# Editing a minibinder against a Moranbacteria RNA-binding protein

A lone methionine sits on a strand in this binding site, beside a helix bearing serines, leucines and charged side chains. The target is an RNA-binding protein from Candidatus Moranbacteria, and the binder is a helical, 92-residue minibinder. All structures and outcomes here are computed predictions, not experimental measurements.

Target sequence: MRTLKELLPKKNHPRAEALDEKTVFHIAKRIIVEEYGVRGGENIIPVLYRDKKLFLSPRSSLWASEILLQRESLCKRINGTLGTEAVQEIKMSRQ

Starting binder: SELSEEERDRIAEEIARRLGLDPAVVKYHFKRSELLSDEDKEEVLRFALESEEEENPEGLAVLIVPALQLIARGMNPEFAREALEKARRILQ

Predicted complex (target, then binder):
């Protein structure tokens, strides 16, 4: 039994456009607030998006630990909202 | 070398008392920090040691279990010892 996804052909998406940093930051901030509330949004700050890598700056070791625990889940949710694999890796940055 | 659950609970209660945190919150953070891989434990400790800003109380609680575990395992003990000493100075 095939799923619907397995039946679809692989092809270039008509909307395969470069995403800018502002769009990725906006969606990342929304996903972080959904996961952790306003406190998370104040303590995990997107600071750079480059080469499909999203850099997040935590305000404390608590939030550094949460980023490291959740980075795969955050990637999946961000990309799911964007509709493309815009973020392949989340990295931790210092400010 | 690894801490028993009873020892972690005693440490969590003492840390919560000294830092003004709910003991349940500290125990939660201890359990979450144990889920970190050894590499990620080192990364959290490196973040803490390289940061110019003081840790808040919950951040200090999050550092203690990773530091003790890396010391017990002999993994990157310089970073682990320094993070633990930082936490101990605040708890005194």
């Amino acid at each position: 039994m095939r799923t619907l996804k397995e039946l679809l052909p692989k092809k270039n998406h008509p909307r395969a456009e470069a995403l800018d940093e502002k769009t990725v930051f906006h969606i990342a901030k929304r996903i972080i607030v959904e996961e952790y509330g306003v406190r998370g949004g104040e303590n995990i700050i997107p600071v750079l998006y480059r080469d499909k890598k999203l850099f997040l700056s935590p305000r404390s070791s608590l939030w550094a630990s949460e980023i490291l625990l959740q980075r795969e889940s955050l990637c999946k949710r961000i990309n799911g909202t964007l509709g493309t694999e815009a973020v392949q890796e989340i990295k931790m940055s210092r400010q | 070398s690894e801490l028993s659950e009873e020892e972690r609970d005693r440490i969590a209660e003492e840390i919560a008392r000294r830092l003004g945190l709910d003991p349940a919150v500290v125990k939660y953070h201890f359990k979450r920090s144990e889920l970190l891989s050894d590499e990620d434990k080192e990364e959290v400790l490196r973040f803490a040691l390289e940061s110019e800003e003081e840790e808040n109380p919950e951040g200090l609680a999050v550092l203690i279990v990773p530091a003790l575990q890396l010391i017990a395992r002999g993994m990157n003990p310089e970073f682990a010892r320094e993070a633990l000493e930082k936490a101990r100075r605040i708890l005194q």

Initially, binder helix 3 lays Phe47 against target Met92 and its surroundings, while helices 2 and 4 meet target Leu69 and Leu62, respectively. Each mutant edits the working design, meaning the best binder so far, and is compared with it. Edits carry forward only where stated.

## I15L, H29Y and N56S

The mutant with I15L, H29Y and N56S ranks worse. On binder helix 2, His29 only grazes target Leu62, whereas Tyr29 hydrogen-bonds to target Ser65. The other positions make no steady contact, so the contacts leave the decline unexplained.

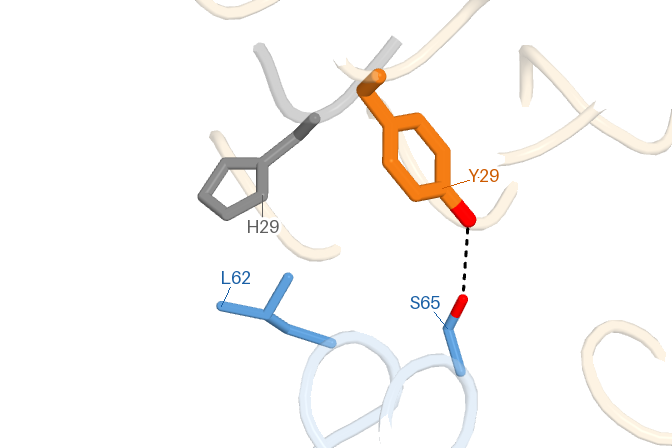
H29Y near target Leu62 and Ser65, with the old side chain gray, the new one orange and target residues blue. The close-ups each come from a single predicted structure, whose polar contacts are dashed; some don't hold up in repeat predictions, and the text doesn't count them.

## D40A, F47L and E55S

Together, D40A, F47L and E55S are strongly disfavored by the calculation. Beforehand, binder Asp40 forms a salt bridge with target Arg71, and binder Glu55 hydrogen-bonds from a loop to target Ser61. Binder Phe47 covers target Pro58, Ser60, Ser61, Ala64 and Met92. With both carboxylates and the ring gone, the binder cannot be placed reliably.

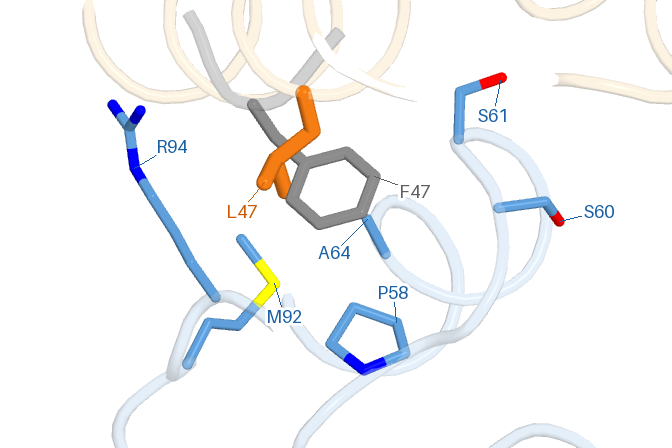
F47L with target Pro58, Ser60, Ser61, Ala64, Met92 and Arg94.

## H29Y and E53D

Pairing H29Y with E53D is inferior by the score. Binder Tyr29 rests against target Leu62 and hydrogen-bonds to target Ser65, while the shortened loop residue stays peripheral. Binder Glu55 loses its hold on target Ser61, which may offset the gain.

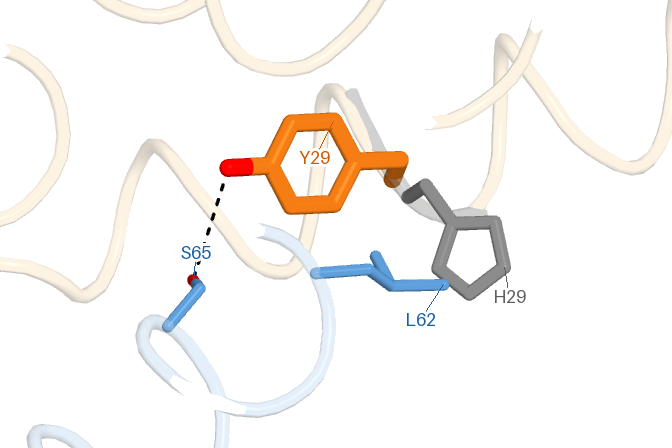
H29Y beside target Leu62 and Ser65.

## A61M and V65L

With A61M and V65L, the ranking is essentially unchanged. Both enlarge hydrophobic side chains on binder helix 4, but neither position steadily touches the target before or after.

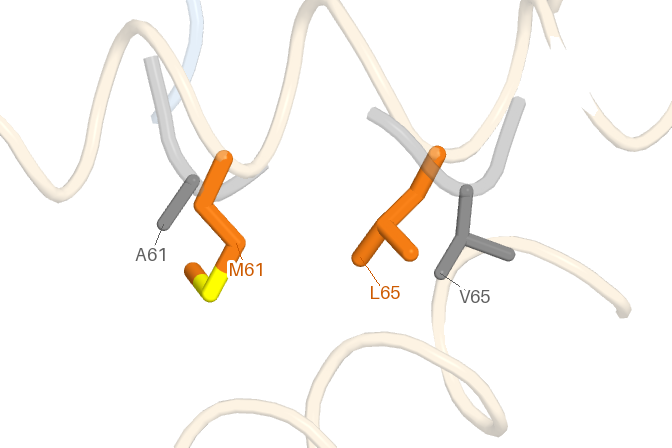
A61M and V65L, with no target residue near enough to draw.

## H29Y, V44I and F47E

Combining H29Y, V44I and F47E ranks far worse. Binder Val44 originally meets target Ser65, but the mutant has no dependable modelled placement. Putting a charge beside target Pro58 and Met92 is plausibly costly, though that edit is not isolated.

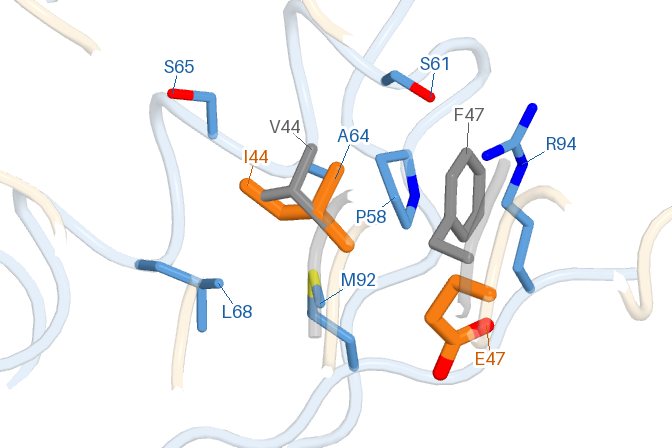
F47E and V44I with target residues including Pro58, Ser65 and Met92.

## L3M, H29Y and A61M

The mutant carrying L3M, H29Y and A61M is favored by the calculation and becomes the working design. Binder Tyr29 lies against target Leu62 and Ser65, hydrogen-bonding to the serine. Binder Met61 brushes target Leu62, and binder Met3 makes no steady contact.

Binder Glu55 again releases target Ser61. These contacts resemble those of the inferior H29Y and E53D pair, so they do not explain the improvement, and credit belongs to the combination.

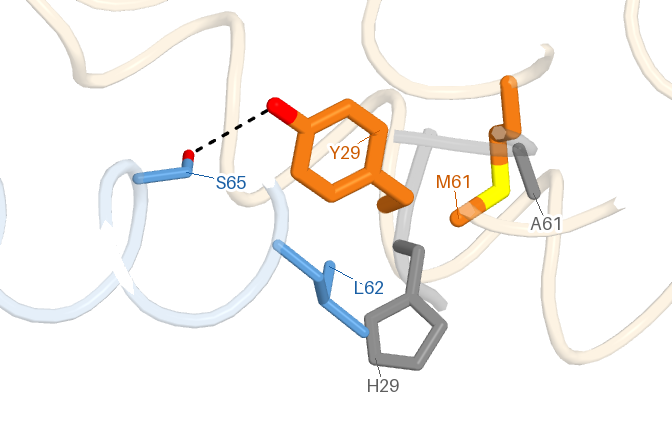
H29Y and A61M near target Leu62 and Ser65.

## R32Y and V62W

R32Y with V62W is greatly inferior by the score. On binder helix 2, Tyr32 still touches target Leu69, but a hydrogen bond replaces the salt bridge to target Glu66. Binder Trp62 extends from helix 4 to target Ser65, which binder Tyr29 loses. Lost charge pairing and crowding could both contribute.

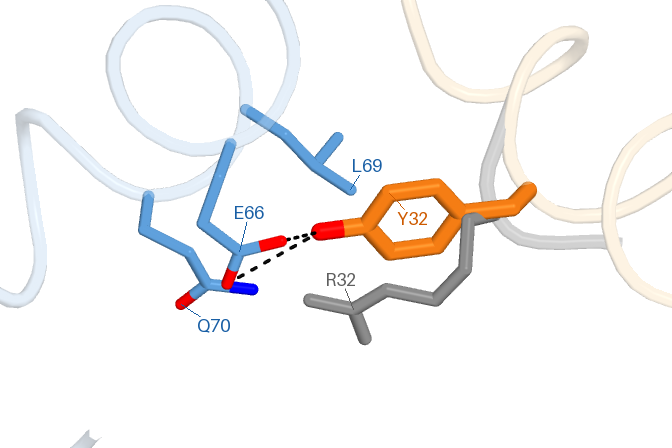
R32Y with target Glu66, Leu69 and Gln70.

## L35K and D40F

Introducing L35K and D40F ranks far worse. Binder position 35 only skims target Leu69 either way. Binder Phe40 lies against target Leu68 and Arg71 but cannot reproduce the aspartate's salt bridge, a likely cost.

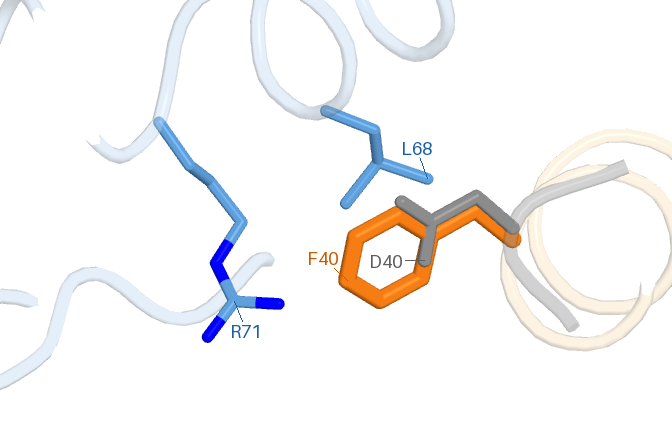
D40F beside target Leu68 and Arg71.

## E43Y and V44A

E43Y and V44A, both on helix 3, are heavily disfavored as a pair. Binder Tyr43 keeps the glutamate's contacts with target Leu68 and Met92. Binder Ala44 loses the valine's packing against target Ser65, suggesting that a methyl group underfills this spot.

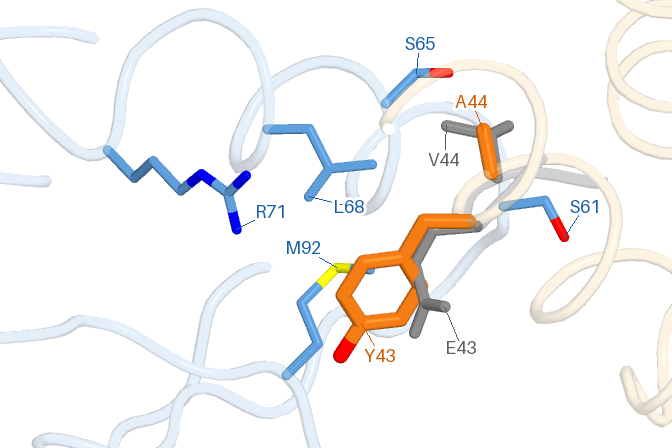
E43Y and V44A with target Ser61, Ser65, Leu68, Arg71 and Met92.

## L60I and P66L

L60I with P66L is superior by the score, and both edits join the working design. Neither helix 4 position steadily contacts the target. Elsewhere, binder Val44 gains target Ala64, and binder Phe47 trades target Ser61 and Ala64 for Ser93 and Arg94. Replacing a helical proline or altering internal packing may reseat the binding face indirectly.

In this working design, binder Glu55 again hydrogen-bonds to target Ser61, and binder Glu58 pairs with target Arg39.

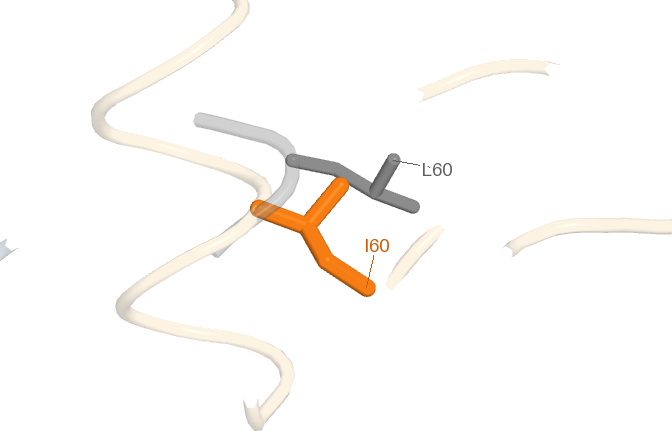
L60I, with no target residue close enough to show.

## F47R, E55L and V62A

The F47R, E55L and V62A mutant ranks far worse. It gives up the ring against target Pro58 and Met92, the hydrogen bonds to target Ser61 and some bulk against target Leu62. No reliable arrangement emerges, and these losses cannot be separated.

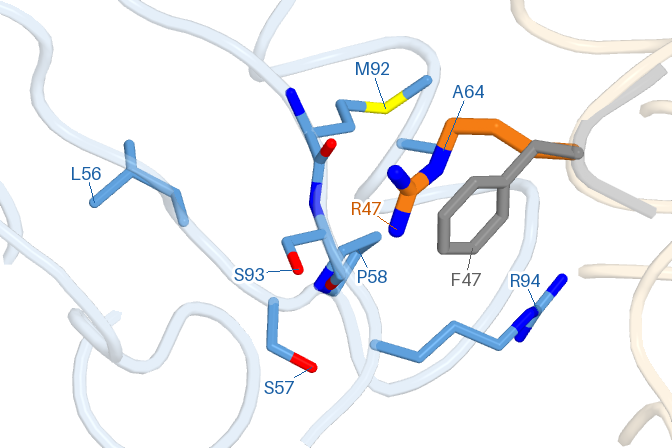
F47R laid onto the earlier design's pose, with target residues including Pro58, Met92 and Arg94.

## L36K, D40E and E58K

As a set, L36K, D40E and E58K are strongly disfavored. Binder Lys36, in a loop, keeps target Leu68 and Leu69 and adds a salt bridge to target Glu72. Binder Glu40 retains target Arg71 but approaches the like-charged Glu72, while binder Lys58 loses the bridge to target Arg39. These electrostatic costs may outweigh the new pair.

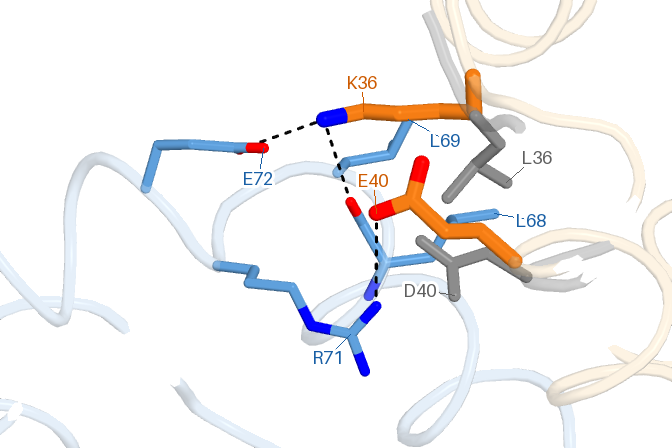
L36K and D40E near target Leu68, Leu69, Arg71 and Glu72, with the old binder laid onto the new pose.

## E43M, F47L and E55L

E43M, F47L and E55L give a mutant far inferior by the score. The binder shifts, and all three positions lose steady contact, including those with target Met92 and Ser61. Binder Arg32 also parts from target Glu66, so the disruption spreads beyond the edits.

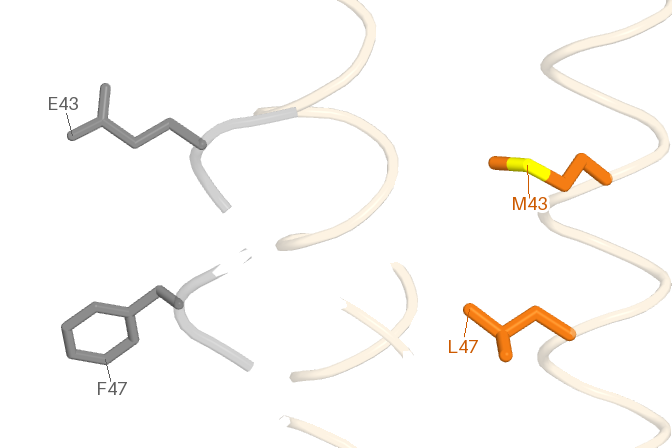
F47L and E43M, with the old binder laid onto the new pose and no target residue near enough to draw.

## L36F, F47V and E55R

With L36F, F47V and E55R, the design ranks much worse. Binder Phe36 preserves contact with target Leu68 and Leu69, but binder Arg55 leaves target Ser61. Binder Val47 touches target Ser60 and Arg94, apparently too short to reach target Pro58 and Met92.

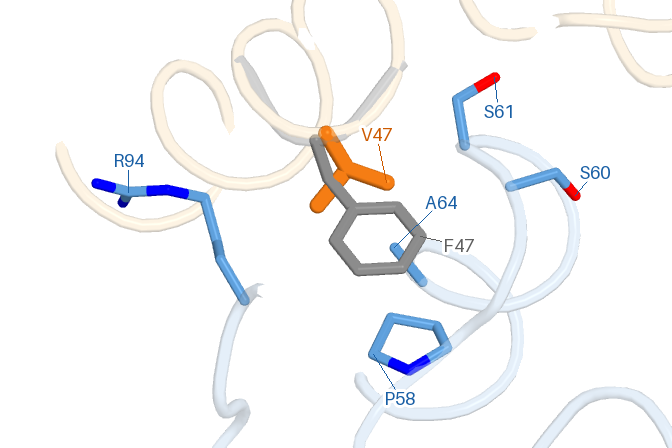
F47V near target Pro58, Ser60, Ser61, Ala64 and Arg94, with the old binder laid onto the new pose.

## L21V, F47W and E55I

The L21V, F47W and E55I mutant ranks about level, so the working design stands. Binder Trp47 spans target Pro58, Ser60, Ser61, Ala64, Met92 and Arg94, and hydrogen-bonds to the backbone of target Ser93. Binder Val21 and Ile55 make no steady contact. The broader ring and a new backbone hydrogen bond from binder Gly59 to target Ser61 may compensate for the missing glutamate.

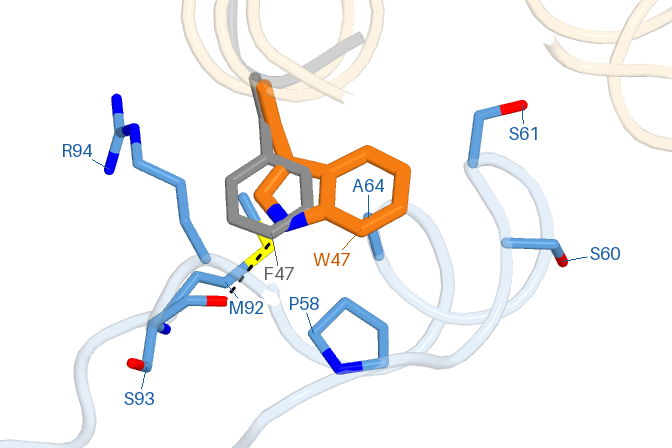
F47W with target residues including Pro58, Met92, Ser93 and Arg94.

## Y29Q and R32V

Y29Q plus R32V is sharply disfavored by the calculation. Binder Gln29 keeps the hydrogen bond to target Ser65 but loses the ring's packing. Binder Val32 keeps target Leu69 but cannot pair with target Glu66. Each replacement seems to do only half its predecessor's job.

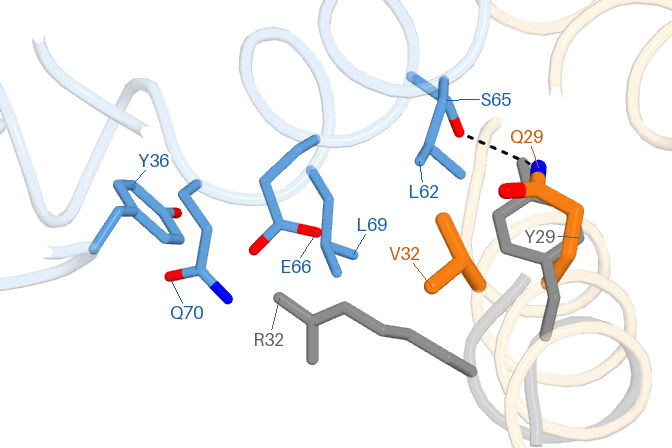
R32V and Y29Q with target Tyr36, Leu62, Ser65, Glu66, Leu69 and Gln70.

## L35I and D40F

L35I together with D40F ranks far worse. Binder Ile35 gains firmer contact with target Leu69, while binder Phe40 keeps target Leu68 but loses target Arg71. Both D40F mutants fall steeply with different partner edits, pointing to the aspartate's replacement as the probable cause.

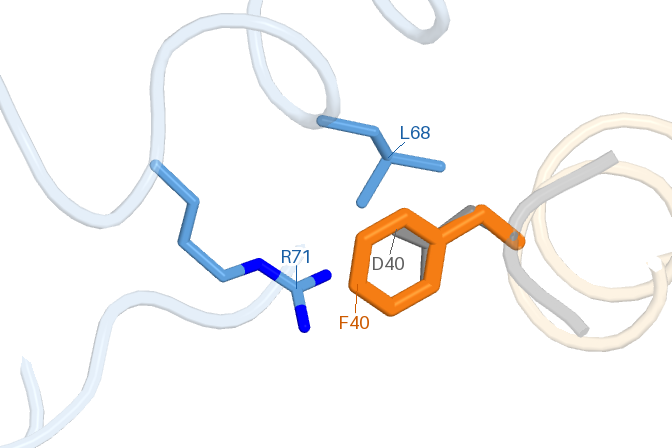
D40F with target Leu68 and Arg71.

## The design with L3M, H29Y, L60I, A61M and P66L

The best design overall carries these five edits. It ranks far better than the start, and its interface is predicted with confidence.

Final binder: SEMSEEERDRIAEEIARRLGLDPAVVKYYFKRSELLSDEDKEEVLRFALESEEEENPEGIMVLIVLALQLIARGMNPEFAREALEKARRILQ

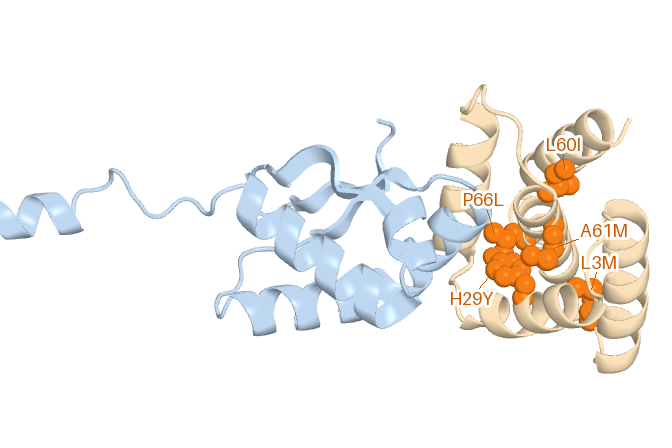
The whole final complex, with the target pale blue, the binder pale orange and side chains that differ from the start as orange spheres.

## What this target wants from a binder

The predictions favor a large aromatic at binder position 47, against target Pro58, Met92 and Arg94. Phenylalanine serves, and tryptophan appears tolerated. They also favor complementary charges, with binder Arg32, Asp40 and Glu58 facing target Glu66, Arg71 and Arg39, respectively.

Between these anchors, binder Leu36, Glu43, Val44 and Val62 cover the target helix from Ser61 to Leu69. Binder Tyr29 supplies both packing and a hydrogen bond at target Ser65. Binder Glu55 engages target Ser61 but looks dispensable in some settings, and edits away from the interface can also help.

Because every mutant combines edits, these preferences are inferences. The calculations argue against aliphatic or charged residues at binder position 47, breaking the three salt bridges, shrinking binder Val44 and greatly resizing binder Val62.